User: The target is small ribosomal subunit protein bS6 from Chloroflexota.

Target sequence: MVAQRVRDYEMVIILSPEATEDELTGILDRVDGWITERGGEIKERDIWGLKRFAYPIKKFMEGNYSLTTFKIDVGMAQDLDRYLKSSEDILRALVVKL

Starting nanobody, numbered sequentially along the chain: QVQLQESGGGSVQPGGSLTLSCAASGYSISKYSMGWFRQAPGKENEGVAAIDSRSGSTTYADSVKGRFTISRDNAKDTVYLRMNSLKPEDTAIYYCASLFYSSLRDYILLYWGQGTQVTVSS

The predicted pose of the binder on its target:
């Protein structure tokens, strides 16, 4: 990496409707840790709770939504997307540059 | 209690025009990207148009480019879809939504309305 480019991001994470509050928090803390270990900064976490989907995800019709705003290097944001997609305990995630 | 309410649907002949409106209450539309989606009978949901919350950049499905225009009025918390040169293939229920998206095929809907019917009959 010749130069580091830090940008602002938002990510939405959808977790199993069957997860307990402690399980939800633990998964979100793991993701936040992944970001901070790579030099990122968590700005805000907003837990939206259980919400219905417009169409099924892995046979669920609803899931637990959270929004996190953060900063991280542009290259690490792509690695984050790959990390989220490989995580079996995450139903759906999307990282969007602000 | 966020609510999105679509209006402006109806029946038109091919080549006609309609403008759909989506009024938001319970939040400011400037916080989130907004989009229009449609579902025709027997087909999957299709993203039609989206407008980015920060840049105001617009994205359109190939099937509607040049014919449809998404816009928003943040002071009125209202999103519009102006539809020109309508075709029978545009017949569908149209839904307004707030969303996070990277494309019209890679998105997460946050809130959506009940939809408004658009029928284009030959």
């Amino acid at each position: 990496m010749v130069a580091q480019r830090v940008r602002d991001y938002e990510m939405v994470i959808i977790l199993s409707p069957e997860a307990t509050e402690d399980e939800l928090t633990g998964i979100l803390d793991r993701v936040d840790g992944w970001i901070t270990e790579r030099g990122g900064e968590i700005k805000e976490r907003d837990i939206w709770g259980l919400k219905r989907f417009a169409y099924p995800i892995k046979k669920f019709m609803e899931g637990n939504y959270s929004l996190t705003t953060f900063k991280i290097d542009v290259g690490m944001a792509q690695d984050l997307d790959r990390y989220l997609k490989s995580s079996e305990d995450i139903l759906r995630a999307l990282v969007v540059k602000l | 209690q966020v609510q999105l309410q679509e209006s402006g649907g109806g029946s038109v002949q091919p080549g006609g025009s309609l403008t759909l409106s989506c009024a938001a209450s319970g939040y400011s539309i400037s916080k989130y990207s907004m989009g229009w989606f449609r579902q025709a009978p027997g087909k999957e949901n299709e993203g039609v148009a989206a407008i980015d919350s920060r840049s105001g950049s617009t994205t359109y499905a190939d099937s509607v480019k040049g014919r449809f225009t998404i816009s928003r009025d943040n002071a009125k918390d209202t999103v519009y879809l102006r539809m020109n040169s309508l075709k029978p293939e545009d017949t569908a229920i149209y839904y307004c939504a707030s969303l996070f998206y990277s494309s019209l095929r890679d998105y997460i809907l946050l809130y959506w309305g009940q939809g408004t019917q658009v029928t284009v009959s030959s």

All structures and outcomes here are model predictions, untested by experiment.

In the first round, should the binder's D52->Y variant be considered a downgrade from the starting baseline?

Model: No, it is predicted to be essentially a lateral move. In CDR2, D52 has no stable partner, whereas tyrosine rests against target V96 and L98 and hydrogen-bonds to the K97 backbone. These contacts bring no clear benefit, so D52 stays.

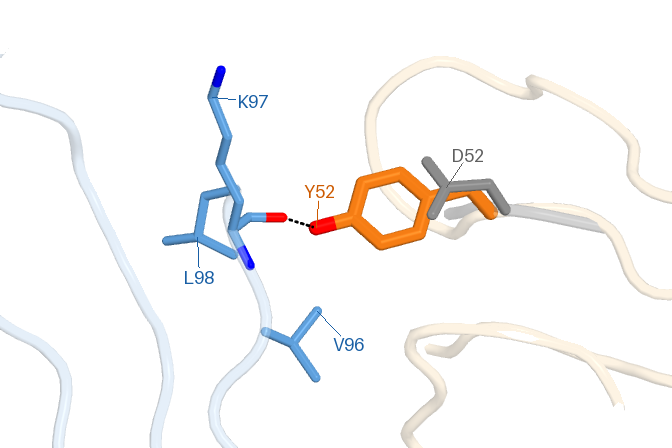
D52->Y beside target V96, K97 and L98, with the old side chain gray, the new one orange and target residues blue. These views use one predicted model apiece and draw its polar contacts as dashes; the discussion ignores those that don't recur across predictions.

User: Does L110->I improve complementarity at the interface?

Model: Yes, predicted binding improves, making this the baseline. This CDR3 residue keeps target W48 and releases Y65. Binder Y111 gains a hydrogen bond to target K51, and binder F100 trades target L67 for M11 and L94. Branching nearer the backbone may seat the loop better.

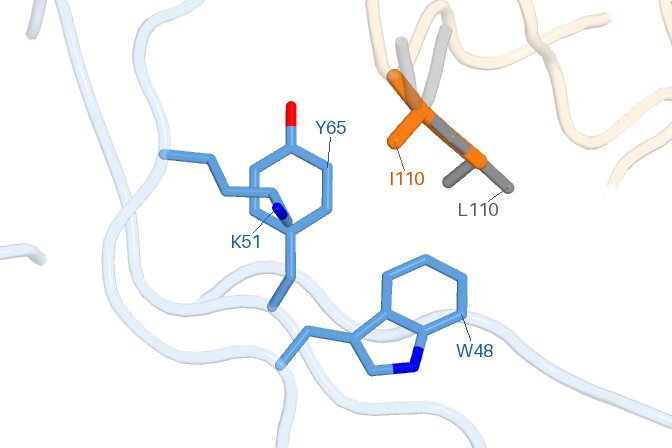
L110->I with target W48, K51 and Y65.

User: Would you expect Y101->D to destabilise the complex?

Model: Yes, the complex is likely destabilised. Y101 in CDR3 only grazes target L94 and V96. Aspartate settles against V96, probably a poor setting for a charge. Binder R54 also loses the baseline's salt bridge to target E10, and binder Y111 its bond to target K51.

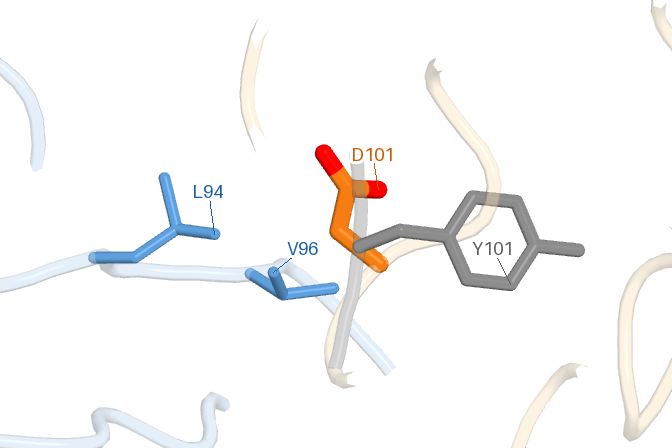
Y101->D near target L94 and V96.

User: Identify the impact of R54->G/Y101->F on binding strength.

Model: Predicted binding strength decreases. Glycine removes CDR2's salt bridge to target E10, while phenylalanine brushes target L94 and V96 much as tyrosine does. The lost charge pair seems the likelier cause, though this round cannot separate the mutations.

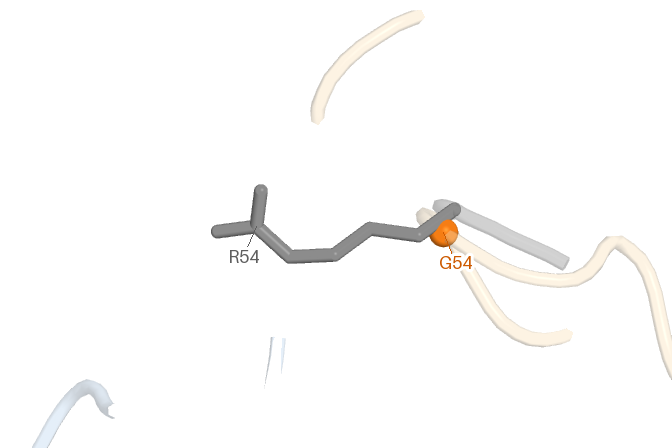
R54->G, with the old binder overlaid on the new pose and no target residue near enough to draw.

User: Should F100->Y be considered a downgrade from the baseline?

Model: Yes, a predicted downgrade. F100 in CDR3 lies across the target's strands at E10, M11, V12, L94 and V96. Tyrosine keeps V12 and V96 but shifts toward W48 and L67, perhaps to accommodate its hydroxyl. The binder's R54 salt bridge and Y111 hydrogen bond disappear, although its D106 gains a salt bridge to target K85.

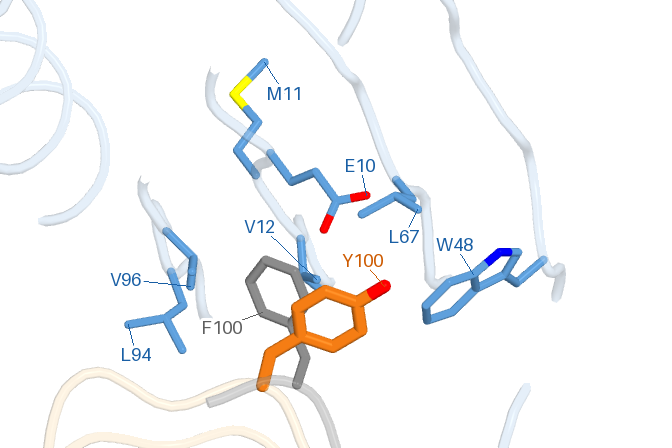
F100->Y among target E10, M11, V12, W48, L67, L94 and V96.

User: Does I108->V make the interface more complementary?

Model: No, modelled binding worsens. I108 in CDR3 touches target V12, I14, Y65, R92 and L94. Valine, a carbon shorter, no longer reaches V12 or I14, and binder F100 slides from target M11, L94 and V96 toward W48 and L67.

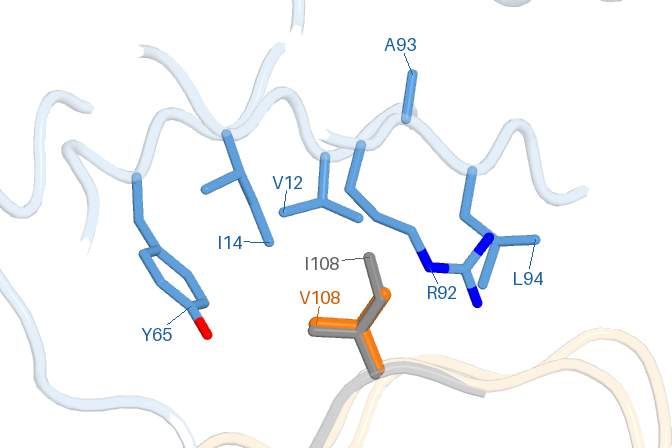
I108->V with target V12, I14, Y65, R92 and L94.

User: Would you expect Y32->I to make the complex less stable?

Model: No, stability likely stays about the same. Neither side chain at this CDR1 position holds a lasting target contact here. Binder I110 picks up target Y65 and binder W112 target R52, without evident benefit, so Y32 remains.

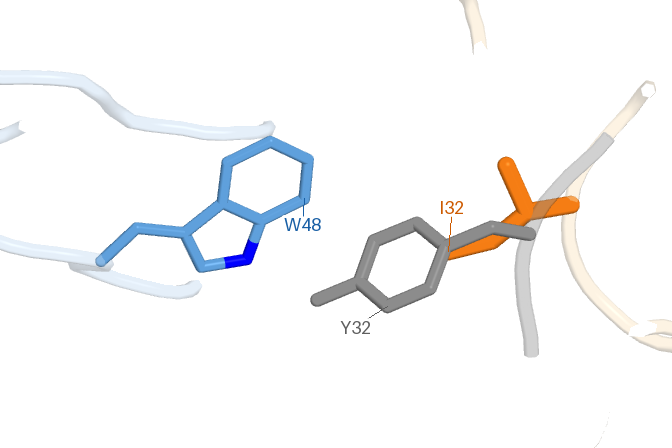
Y32->I near target W48.

User: What is the impact of I108->L on binding strength?

Model: Computed binding strength decreases. Leucine retains target V12, I14, R92 and L94 but loses Y65, and binder F100 shifts as it does with valine. Since leucine matches isoleucine in size, shape probably matters here, partly by positioning F100.

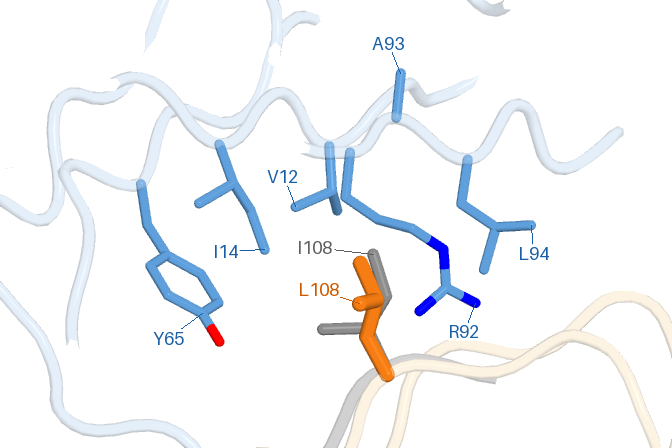
I108->L among target V12, I14, Y65, R92 and L94.

User: Is R54->N/I108->T a downgrade from the baseline?

Model: Yes, a large predicted downgrade. No reliable bound arrangement emerges, so the new contacts are unknown. Asparagine lacks the charge that pairs with target E10, and threonine is smaller and more polar than the isoleucine covering target V12 and I14. Either mutation could contribute.

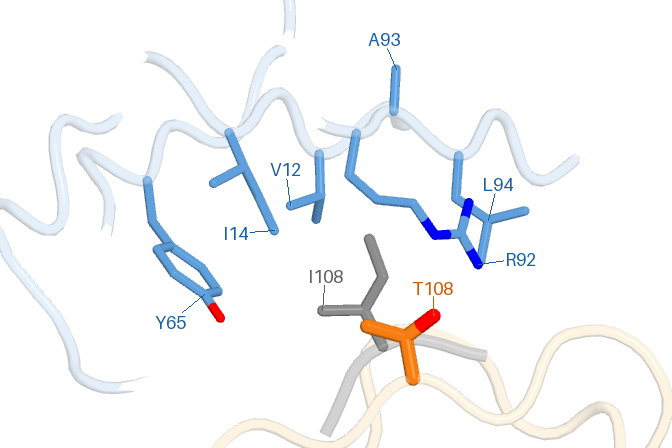
I108->T overlaid on the earlier design's pose, with target V12, I14, Y65, R92 and L94.

User: Does Y32->F improve the fit with the target?

Model: No, predicted binding is essentially unchanged. Tyrosine has no persistent contact in this baseline, and phenylalanine merely skims target W48, suggesting that the hydroxyl matters little. Y32 is kept.

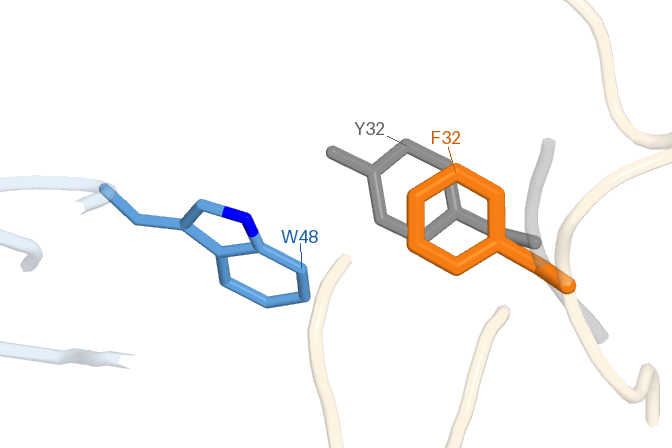
Y32->F beside target W48.

User: Would you expect F100->L to destabilise the complex?

Model: Yes, it is likely destabilised severely. Leucine still meets target E10, M11, V12 and V96 but loses L94, and the binder's R54 salt bridge and Y111 hydrogen bond go too. Hydrophobicity alone seems insufficient where a flat ring can span the strands.

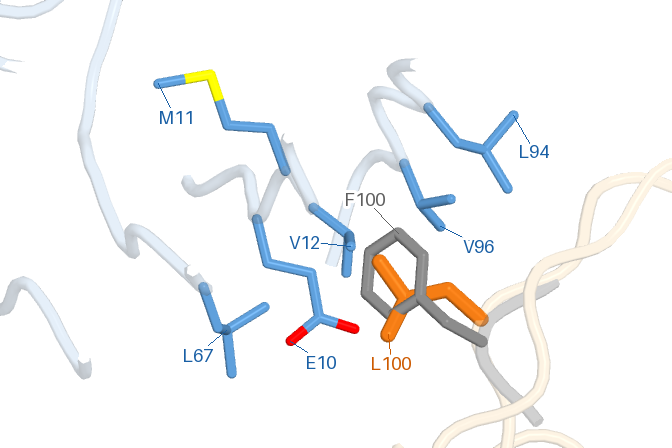
F100->L with target E10, M11, V12, L67, L94 and V96.

User: Identify the impact of S53->Y/L99->V on binding strength.

Model: Predicted binding strength increases, and both mutations enter the baseline. In CDR2, S53 has no regular partner, whereas the longer tyrosine hydrogen-bonds to target E10. Position 99 in CDR3 makes no steady contact either way, but might influence neighbouring F100, which adds target L67. Neither mutation can be credited alone.

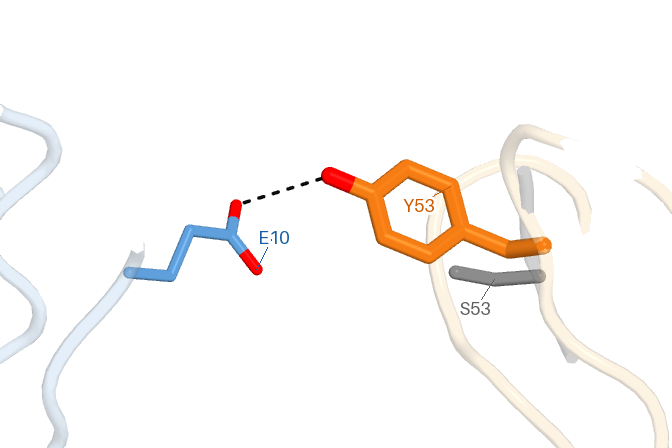
S53->Y beside target E10.

User: Should S102->M count as a downgrade?

Model: Yes, it is modelled as a downgrade. S102 in CDR3 lightly touches target L94, V95 and V96, while methionine presses against L94. The contacts do not explain why it fares worse.

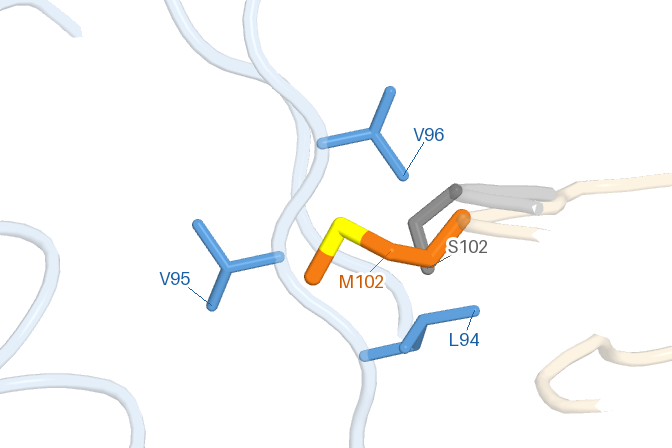
S102->M near target L94, V95 and V96.

User: Does D52->Y improve complementarity on the current baseline?

Model: Yes, predicted binding improves, and the mutation is kept. Aspartate has no stable contact, and tyrosine only brushes target E10 and L98. However, binder Y53 now leans on target E10, binder I110 meets target K51, and framework N45 hydrogen-bonds to target Y55. Given the neutral first round, the benefit probably depends on the mutations adopted since.

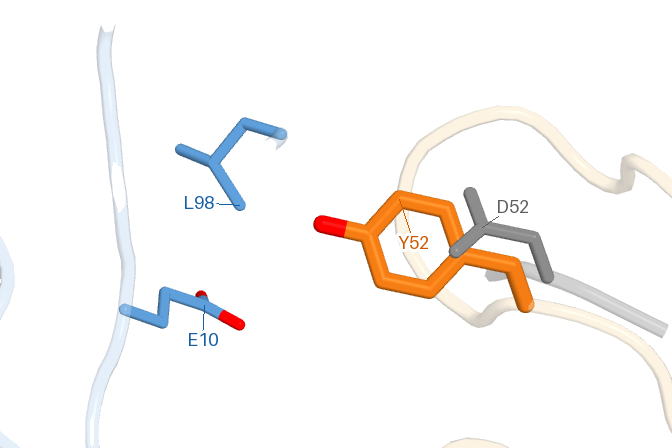
D52->Y with target E10 and L98.

User: Would you expect R54->G alone to destabilise the complex?

Model: Yes, the complex is likely destabilised. Arginine pairs with target E10 and lies against L98; glycine does neither, and binder I110 loses target K51. This isolates position 54, although glycine's flexibility may add to the cost of the missing side chain.

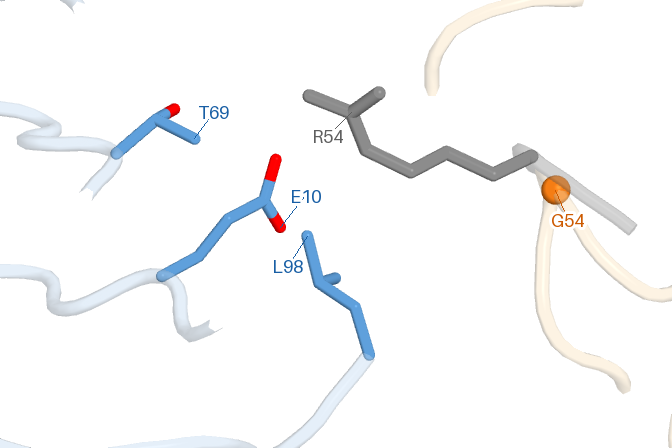
R54->G near target E10, T69 and L98.

User: How does F100->W affect binding strength?

Model: Expected binding strength falls sharply. Tryptophan keeps phenylalanine's partners except target M11. Despite some new packing elsewhere, binder N45 loses target Y55 and binder I110 loses target K51. The larger ring may force the binder to sit differently.

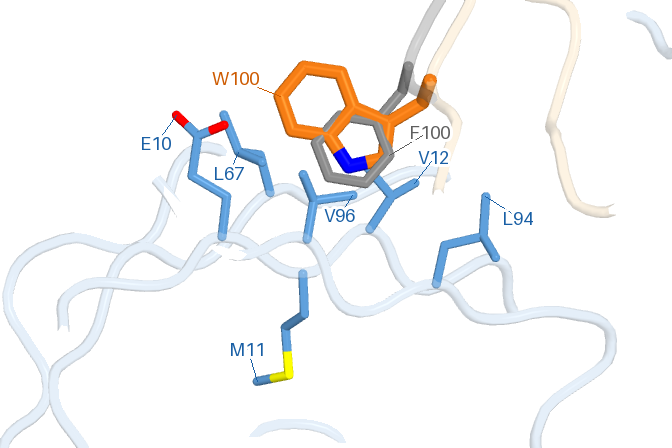
F100->W among target E10, M11, V12, L67, L94 and V96.

User: Should F100->E be considered a downgrade from the baseline?

Model: Yes, a large one in the predictions. Glutamate loses target M11 and L67 and brings a negative charge close to E10. Binder Y53 stops packing against that residue, and binder R54 loses its salt bridge to it. Repulsion and placing a charge against hydrophobic side chains probably both hurt.

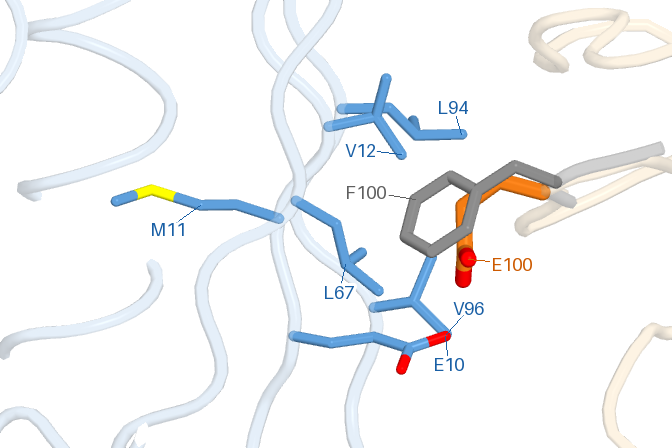
F100->E with target E10, M11, V12, L67, L94 and V96.

User: Which design is best overall, and what does this target want from a binder?

Model: The best carries D52->Y/S53->Y/L99->V/L110->I. It is predicted to bind far better than the start, with a confidently modelled interface.

Final sequence: QVQLQESGGGSVQPGGSLTLSCAASGYSISKYSMGWFRQAPGKENEGVAAIYYRSGSTTYADSVKGRFTISRDNAKDTVYLRMNSLKPEDTAIYYCASVFYSSLRDYILIYWGQGTQVTVSS

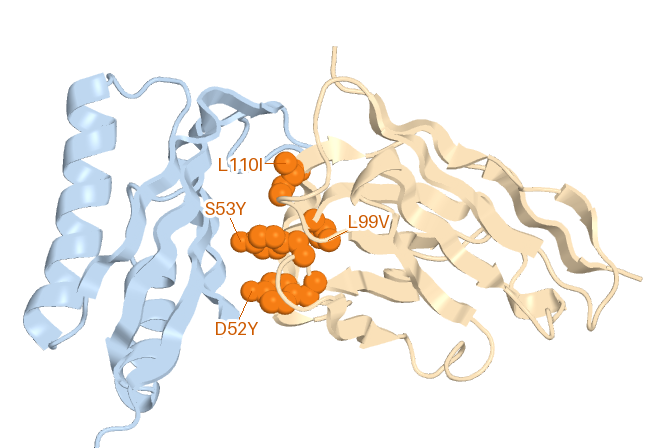
The whole final complex, with the target pale blue, the binder pale orange and side chains that differ from the start as orange spheres.

The predictions favor precisely shaped hydrophobic CDR3 side chains against the target's strands. These are phenylalanine at 100 over target M11, V12, L67, L94 and V96, isoleucine at 108 against target V12, I14 and L94, and isoleucine at 110 against target W48 and K51.

In CDR2, they favor arginine at 54 to pair with target E10 and, in this setting, tyrosine at 52. Tyrosine at 53 adds a hydrogen bond to the same glutamate, though its benefit appears only jointly with valine at 99.

Unvaried binder residues complete the modelled interface: D106 forms a salt bridge and Y107 a backbone hydrogen bond with target R92, Y111 bonds to target K51, N45 bonds to target Y55, and W112 covers target F53 and A54. Binder position 32 tolerates isoleucine or phenylalanine.

The predictions disfavor a smaller, larger or more polar residue at binder position 100, valine or leucine at 108, aspartate at 101, methionine at 102, and losing the arginine at 54. Around target E10, they favor a positive charge and a hydrogen-bond donor over another acid.